Q: The target is a DUF4433 domain-containing protein from Nitrospira sp., with this sequence: MFPEILREGIWHTTSVERFEGILASGGILPEPPIPDIDRWGTANGPSHYPYVRSIGGVSVFDFSGFDQATYEEKYPNSMWRTFVPCFCKWNESIWIELDRSAIKDSFFDGKTIIERWKEELRGNILPIIEAAHIGPIPISVFRRVYKYNKHDQEFRQIQIPCIQASKGSVAPG

The starting minibinder is: GLEYEIKNFNPDDPESVARLYEAVDALENPTLEEMKVKFKALRLLFDKADSLDPDDPERDARIQALFARHQVLSRAYLIAEAQ

Backbone model:
Amino acid sequence: MFPEILREGIWHTTSVERFEGILASGGILPEPPIPDIDRWGTANGPSHYPYVRSIGGVSVFDFSGFDQATYEEKYPNSMWRTFVPCFCKWNESIWIELDRSAIKDSFFDGKTIIERWKEELRGNILPIIEAAHIGPIPISVFRRVYKYNKHDQEFRQIQIPCIQASKGSVAPG
Amino acid sequence: GLEYEIKNFNPDDPESVARLYEAVDALENPTLEEMKVKFKALRLLFDKADSLDPDDPERDARIQALFARHQVLSRAYLIAEAQ
């Protein structure tokens, strides 16, 4: 079932490993248009490339007004359940909520993205709920960050070290 | 038919899995409603493939074959719906 904690937000989801890279680099970077063949889901060539990556974007979920029953009726072709709440190959997922007003100038909503996809008819897309941010997304626009664990099926809010450091706190070891 | 195989699908029975695959492929030139049924079948087959041991050498090949079927059907669906 759709997790209510994600409703009405704009979210980037990623693995724990990639999230550590995001913290180290200071933001979410667009991935290269040519996928890493060591990563599952993109090894079969251009017909399986993530569409948003191919246009220079960072893929984000836009769950504004999302209703699972209505969405599944209208988009039976969507494989959204393989990614939400956790990608099928991961044991844990990270969900990063983005400040909508902070990203608006580079944000392209799911309706815009699916219409562009229809013109090119290549790559993978989740209709309507997959939006794009063109260019890097800095940590400064993150709001809430959650980790989901597949085994206990719970979201737990996690602290972002550089945001906590900017508030003058140092966590003891 | 396809709806029968979906309703009676047993993911632990290899013959049920094989029949569902065959039923999906046998339904040619589907209407929009029939496409919706094919997507439901593809989801069941994907869930089975996804449940396989990560070290099973057949797992990734099955998932990739299902993605290929799904993408072809998804394009046909979006085109038909736009008309």
């Amino acid at each position: 079932m759709f997790p209510e904690i994600l409703r009405e937000g704009i979210w980037h989801t990623t693995s724990v490993e990639r999230f550590e890279g995001i913290l180290a680099s200071g933001g979410i970077l667009p991935e290269p248009p040519i996928p890493d063949i060591d990563r599952w889901g993109t090894a079969n060539g251009p017909s399986h490339y993530p569409y948003v990556r191919s246009i220079g974007g960072v893929s984000v979920f836009d769950f504004s007004g999302f209703d699972q029953a209505t969405y599944e009726e209208k988009y039976p072709n969507s494989m959204w359940r393989t990614f939400v709440p956790c990608f099928c190959k991961w044991n844990e997922s990270i969900w990063i909520e983005l400040d909508r007003s902070a990203i608006k100038d580079s944000f392209f909503d799911g309706k815009t993205i699916i219409e562009r996809w229809k013109e090119e008819l290549r790559g993978n897309i989740l209709p309507i709920i997959e939006a794009a941010h063109i260019g890097p997304i800095p940590i400064s626009v993150f709001r809430r960050v959650y980790k989901y664990n597949k085994h206990d099926q719970e979201f737990r809010q996690i602290q972002i070290p550089c945001i906590q450091a900017s508030k003058g706190s140092v966590a003891p070891g | 038919g396809l709806e029968y195989e979906i309703k009676n699908f047993n993911p632990d029975d290899p013959e049920s899995v094989a029949r569902l695959y065959e039923a999906v492929d046998a339904l040619e030139n589907p209407t929009l409603e029939e496409m919706k049924v094919k997507f439901k079948a593809l989801r069941l087959l994907f869930d089975k493939a996804d449940s396989l041991d990560p070290d099973d050498p057949e797992r990734d090949a099955r998932i990739q074959a299902l993605f290929a079927r799904h993408q072809v059907l998804s394009r046909a669906y979006l085109i038909a719906e736009a008309q």

A: All structures and outcomes discussed here are computed predictions, and none has been measured.

Q: How does the binder fare with N10D in a loop, F46Y in helix 3 and R62K in helix 4?

A: It ranks about level with the parent sequence, the best design so far, which stays in place. Positions 10 and 62 have no lasting target contact before or after. Phe46 rests against the target's Met79 and Thr82, while the more polar tyrosine keeps only Thr82.

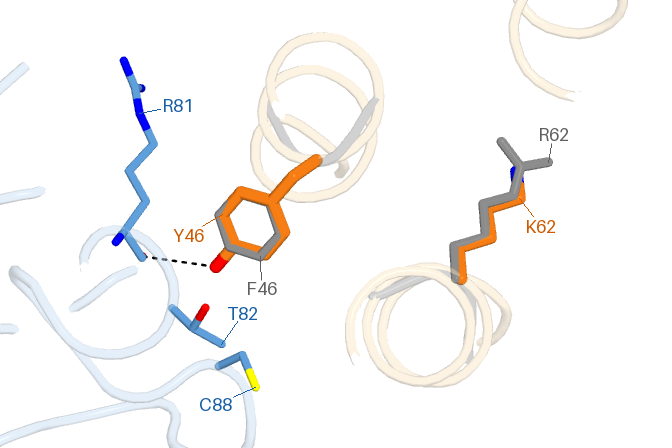
F46Y and R62K near target Arg81, Thr82 and Cys88, with the old binder overlaid on the new pose, old side chains gray, new ones orange and target residues blue. The close-ups each come from a single predicted structure, whose polar contacts are dashed; some don't hold up in repeat predictions, and the text doesn't count them.

Q: What about F67W, Y77R and I79V, all in helix 4?

A: This candidate ranks far lower, with no reliable placement on the target. In the parent sequence, Phe67 touches target Met79, Tyr77 lies against target Pro76 and Asn77, and Ile79 grazes Leu121. Extra bulk at 67 or the lost ring at 77 could be responsible.

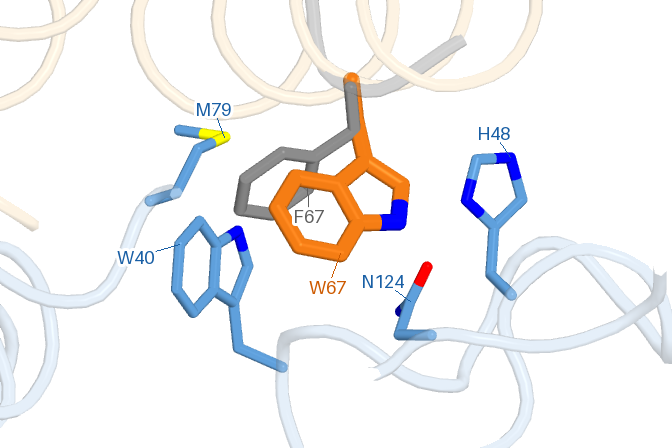
F67W overlaid on the earlier pose, near target Trp40, His48, Met79 and Asn124.

Q: And D50E in helix 3, with Q71A and Y77F?

A: The ranking hardly moves. The longer Glu50 reaches target Cys88 more fully. Ala71 gives up glutamine's hydrogen bonds to the backbone of target Ser47 and Gly123, while Phe77 keeps tyrosine's packing. Those bonds and the tyrosine hydroxyl both seem dispensable here.

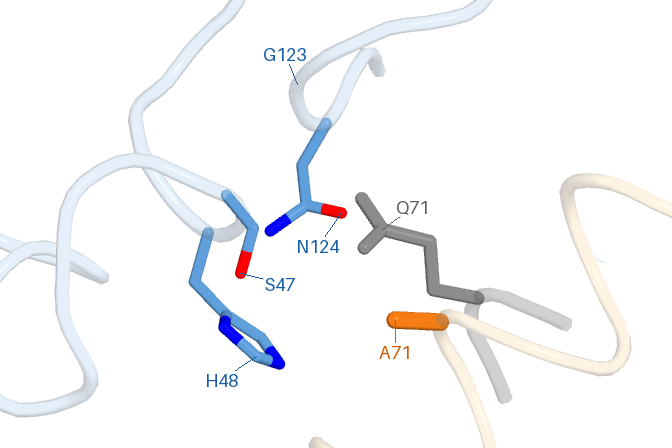
Q71A beside target Ser47, His48, Gly123 and Asn124.

Q: What comes of Q71L, Y77H and L78Q in helix 4?

A: The candidate ranks lower. Leu71 trades hydrogen bonds for packing against target Asn44 and His48. His77 only brushes target Asn77, and the binder's Ser74 loses its hydrogen bond to that residue. Gln78 still meets target Trp117, but a polar amide may suit that ring less than leucine does.

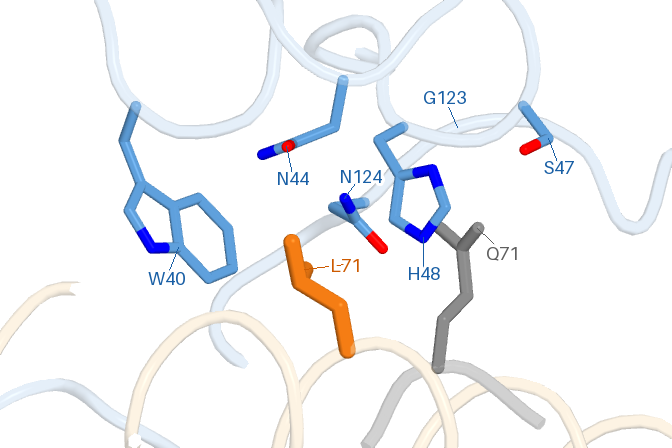
Q71L among target Asn44, Ser47, His48, Gly123 and Asn124.

Q: How do R59G, H70Y and Q71Y compare?

A: They leave the rank about unchanged. Gly59 drops a faint contact with target Cys88 and Lys89. Tyr70 retains histidine's hydrogen bond to the target's Asn77 backbone and adds one to the Met79 backbone, while Tyr71 swaps its bonds for packing against Asn124. This face of helix 4 evidently has room for both rings.

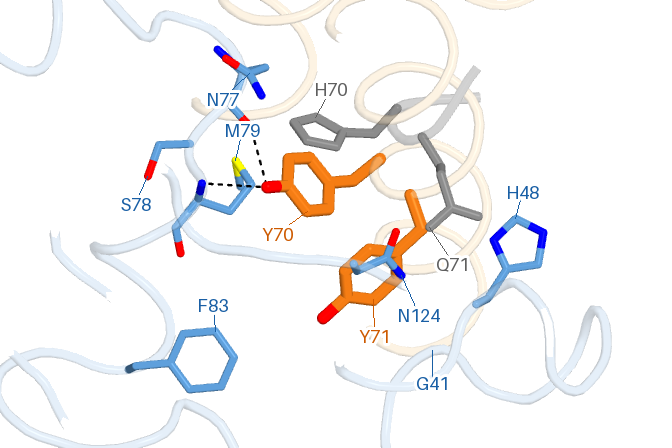
Q71Y and H70Y near target Asn77, Ser78, Met79 and Asn124.

Q: Suppose K36W and F39L in helix 3 accompany Q71L?

A: That ranks lower, and the binder shifts position. Trp36 keeps lysine's contact with target Pro76, but the smaller Leu39 loses Pro76 and touches only Asn77. Leu71 settles against target Asn124. The binder's His70 and Ser74 both lose hydrogen bonds to target Asn77, suggesting a poorer fit along that loop.

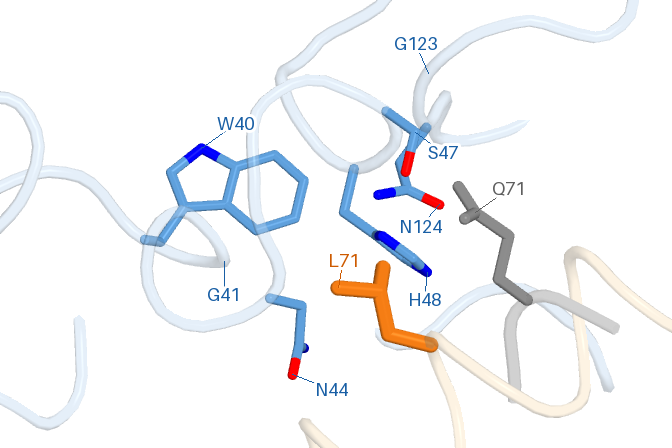
Q71L near target Asn44, Ser47, His48 and Asn124.

Q: What happens with R59F, A68P and Q71R?

A: The candidate ranks far lower and has no dependable pose. Arg59 and Ala68 make only glancing target contacts in the parent sequence, whereas Gln71 bonds to the target backbone. Proline is a plausible culprit because it would disrupt helix 4, though it is not tested alone.

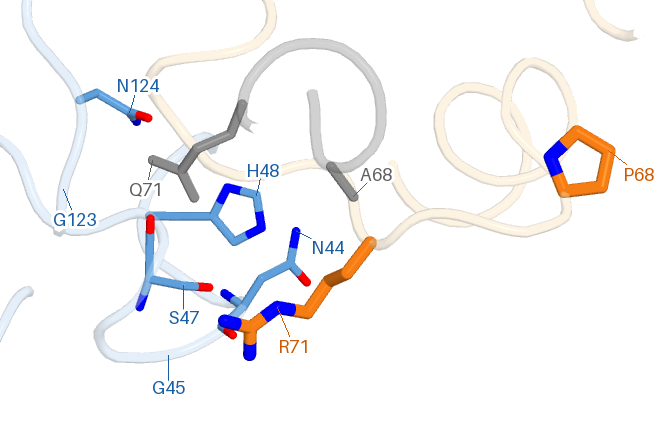
Q71R and A68P overlaid on the earlier pose, near target Ser47, His48, Gly123 and Asn124.

Q: What about F67D, Y77H and L78V?

A: These also rank far lower, without a trustworthy pose. All three shrink side chains that lie against the target: Phe67 on Met79, Tyr77 on Pro76 and Asn77, and Leu78 on Trp117. Placing a charged aspartate against methionine is probably especially costly.

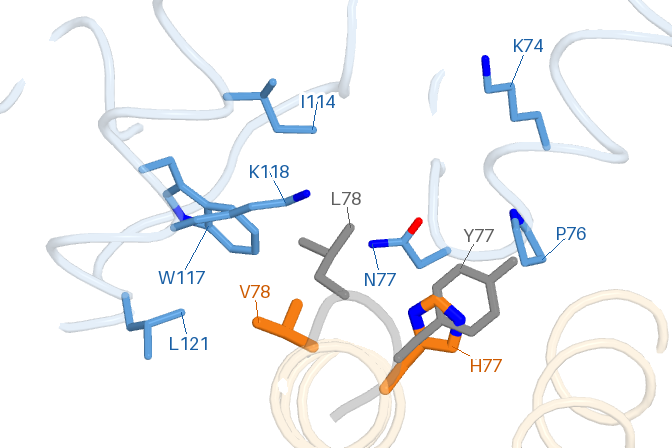
L78V and Y77H near target Pro76, Asn77 and Trp117.

Q: How does D50E do with Q64R and R75N?

A: This candidate ranks higher and becomes the parent sequence. Glu50 packs against target Cys88 and hydrogen-bonds to Thr82. Arg64 keeps glutamine's contact with target Asn44, and position 75 moves from target Leu121 to Trp117. The binder's Tyr77 also gains a hydrogen bond to the target's Lys74 backbone. Helix 4 may be better seated, but no single mutation can take the credit.

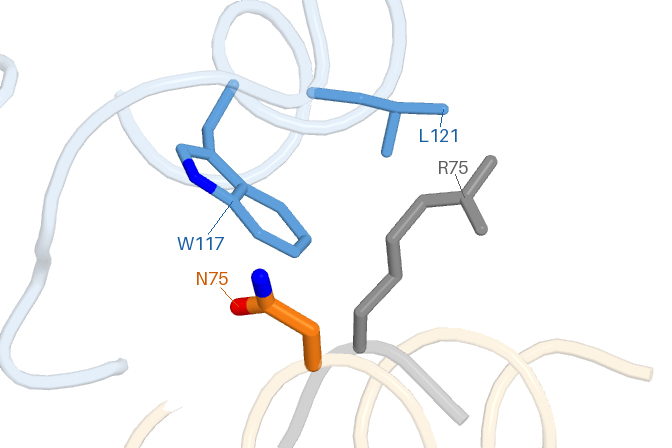
R75N beside target Trp117 and Leu121.

Q: From there, what do R43Q, L78I and E81Q do?

A: Together they rank lower. Gln43 loses a faint contact with target Arg81, and Gln81 just grazes target Lys74. Leu78 nestles among target Tyr75, Asn77, Trp117 and Ile125, whereas the branched Ile78 touches Trp117 and Lys118. The binder's Tyr77 loses its new hydrogen bond, so the end of helix 4 may fit less well.

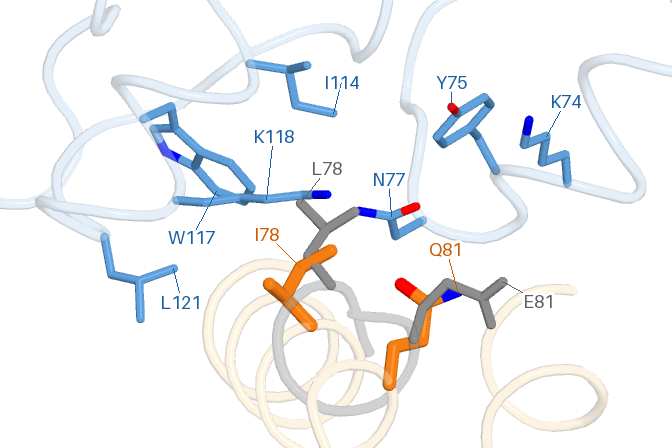
L78I and E81Q near target Lys74, Tyr75, Trp117 and Lys118.

Q: And F39M, R64Y and Y77F?

A: The rank is far lower, and no convincing pose emerges. Met39 removes a ring from target Pro76 and Asn77, Tyr64 puts one beside Asn44, and Phe77 lacks tyrosine's hydroxyl. Y77F is tolerated in an earlier candidate, which casts some suspicion on the other two.

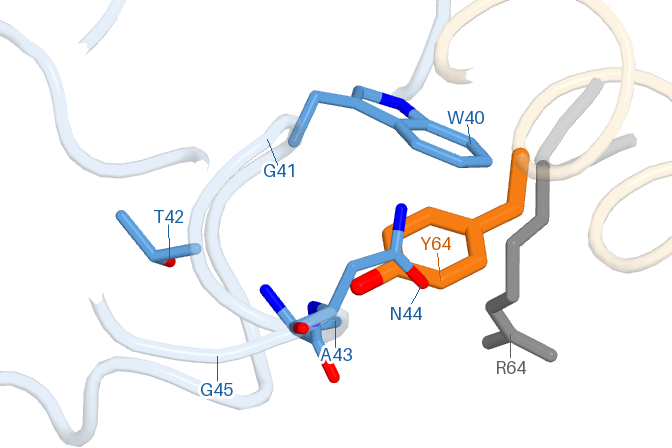
R64Y overlaid on the earlier pose, near target Trp40, Gly41 and Asn44.

Q: What is the outcome of F39W, R64E and N75D?

A: This candidate ranks far lower. Yet Trp39 still meets target Pro76 and Asn77, Asp75 still meets Trp117, and Glu64 exchanges Asn44 for a salt bridge with Lys89. The binder's Phe67 loses target Gly41, but the contacts do not explain so large a drop.

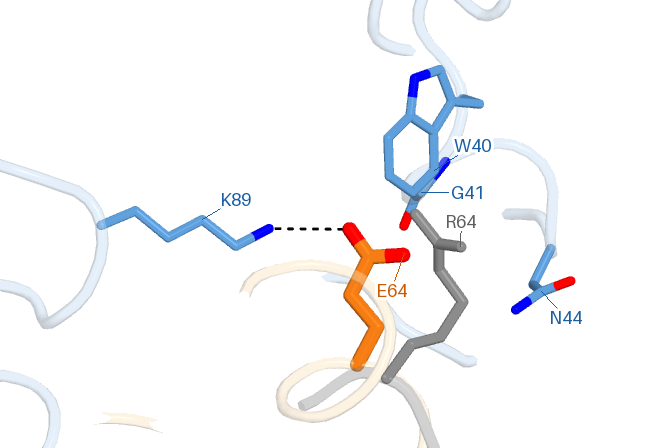
R64E near target Trp40, Asn44 and Lys89.

Q: How about F39H, F67G and L78T?

A: It ranks lower. His39 loses target Pro76, Gly67 has no side chain to replace the ring against target Gly41, and Thr78 keeps only Trp117 of leucine's partners. New contacts elsewhere apparently cannot offset the lost hydrophobic surface.

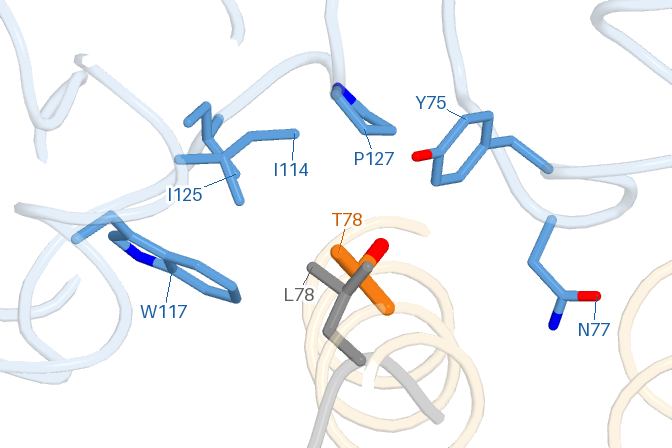
L78T near target Tyr75, Asn77, Trp117 and Ile125.

Q: What follows from F46V, R64K and S74D?

A: The result is roughly a tie, so the parent sequence stands. Val46 still reaches target Met79, and Asp74 preserves serine's hydrogen bond to target Asn77. Lys64 makes no stable contact, suggesting that arginine's packing against Asn44 is not essential.

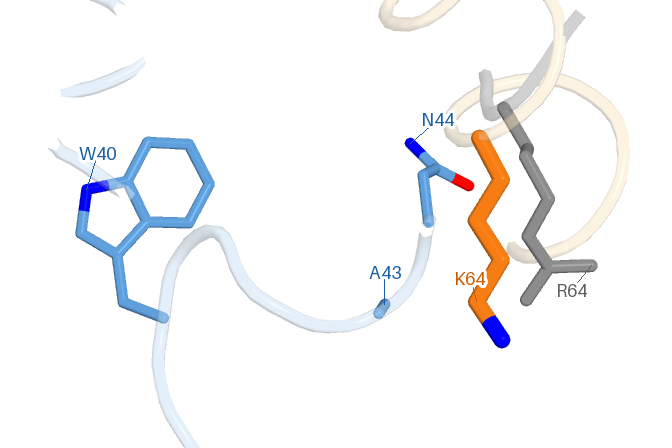
R64K near target Trp40, Ala43 and Asn44.

Q: And R43E, F46L and R59I?

A: Again the rank is about the same. Glu43 skims target Pro76 and Ser78 instead of pairing with Arg81. Leu46 keeps the contact with target Met79, and Ile59 forfeits arginine's hydrogen bond to the Cys88 backbone. Reversing the charge at 43 brings no visible benefit in this combination.

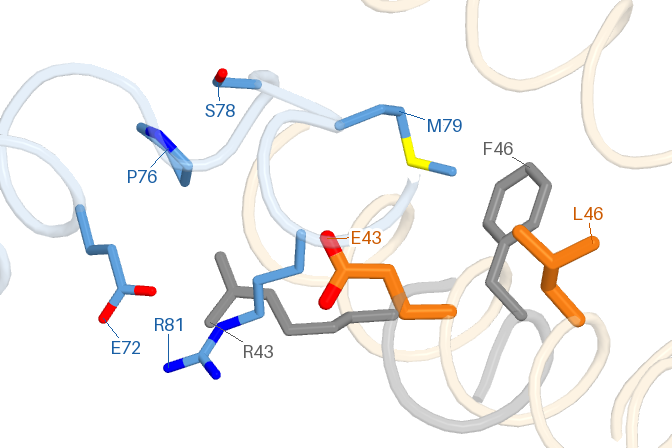
R43E and F46L near target Pro76, Ser78, Met79 and Arg81.

Q: Where do K36A, R64N and I79V land?

A: They land level with the parent sequence. Ala36 still touches target Pro76, so lysine's length seems unnecessary. Asn64 hydrogen-bonds to target Asn44 and Lys89, while the shorter Val79 mostly withdraws from Leu121. Gains and losses may cancel.

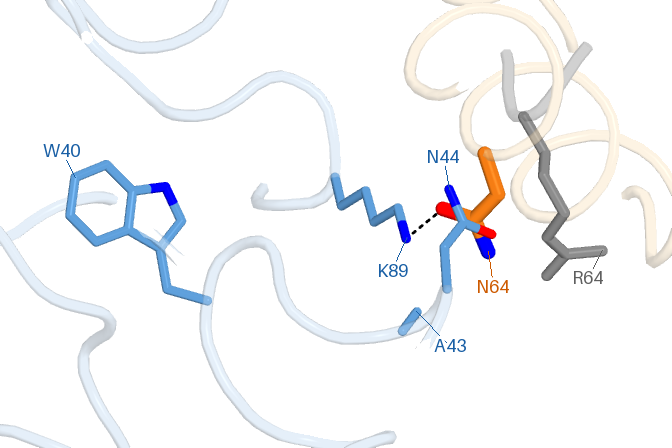
R64N near target Trp40, Asn44 and Lys89.

Q: What about R43K, F46M and R64Q?

A: There is little change in rank. Lys43 bonds to the target's Pro76 backbone, Met46 makes only slight contact with Met79, and Gln64 moves from Asn44 to Trp40. Since this restores the original glutamine, Arg64 may not be what drives the earlier gain.

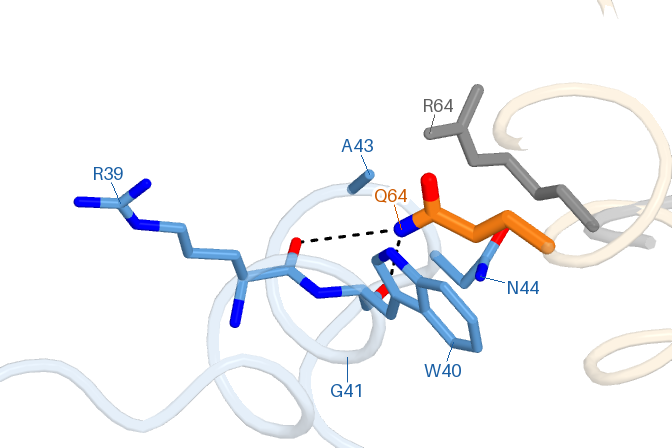
R64Q near target Trp40, Gly41 and Asn44.

Q: How do A41G, H70K and L78I fare?

A: This candidate ranks higher and becomes the parent sequence. Position 41, in helix 3, stays clear of the target. Lys70 loses histidine's bond to the target's Asn77 backbone but remains against Met79. Ile78 keeps target Trp117 and reaches Pro127 in place of leucine's other partners. The binder's Met35 gains a backbone hydrogen bond to Asn77, and its Phe39 moves from Pro76 to Met79. L78I also appears in a lower-ranking candidate, so its value may depend on the accompanying mutations.

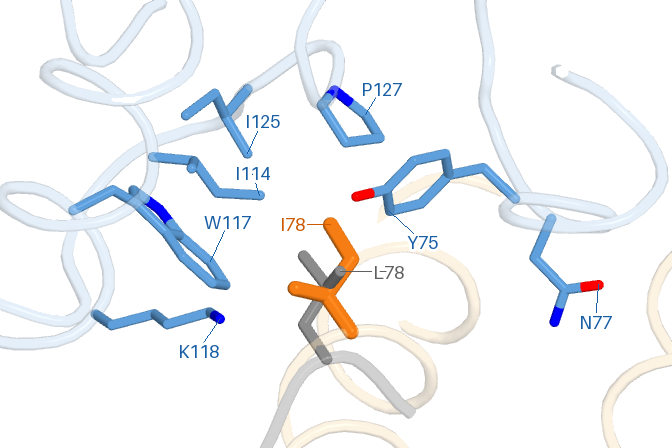
L78I near target Asn77, Trp117, Ile125 and Pro127.

Q: Which design is best overall?

A: That last candidate, which carries A41G, D50E, Q64R, H70K, R75N and L78I. It ranks far higher than the start, and its interface is predicted with confidence.

Its sequence is: GLEYEIKNFNPDDPESVARLYEAVDALENPTLEEMKVKFKGLRLLFDKAESLDPDDPERDARIRALFARKQVLSNAYIIAEAQ

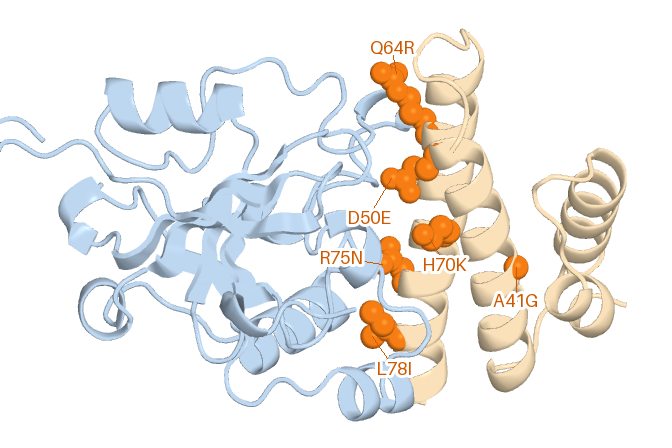
The final complex, with the target pale blue, the binder pale orange and side chains that differ from the start as orange spheres.

Q: What does this target want from a binder?

A: The predictions favor hydrophobic packing from helices 3 and 4, edged by polar contacts. The binder's Phe67 lies against target Met79, Thr82, Phe83 and Phe87, and its Phe39 against Asn77 and Met79. Every candidate replacing either ranks lower, though always alongside other mutations. Position 77 seems to need tyrosine or phenylalanine against target Pro76 and Asn77, and position 78 leucine or isoleucine against Trp117.

Around these, the best design places a small hydrogen-bonding residue at 74 toward target Asn77, Asn75 against Trp117 and Asn124, Glu50 against Cys88, and Asp60 in a salt bridge with Lys89. Binder positions 43 and 46 accept varied side chains, and 64 accepts several neutral polar or positive ones.

The predictions argue against proline within helix 4, small or charged replacements for the packing residues, and tryptophan at 39 or 67. An added hydrogen bond or salt bridge does not by itself signal a higher rank.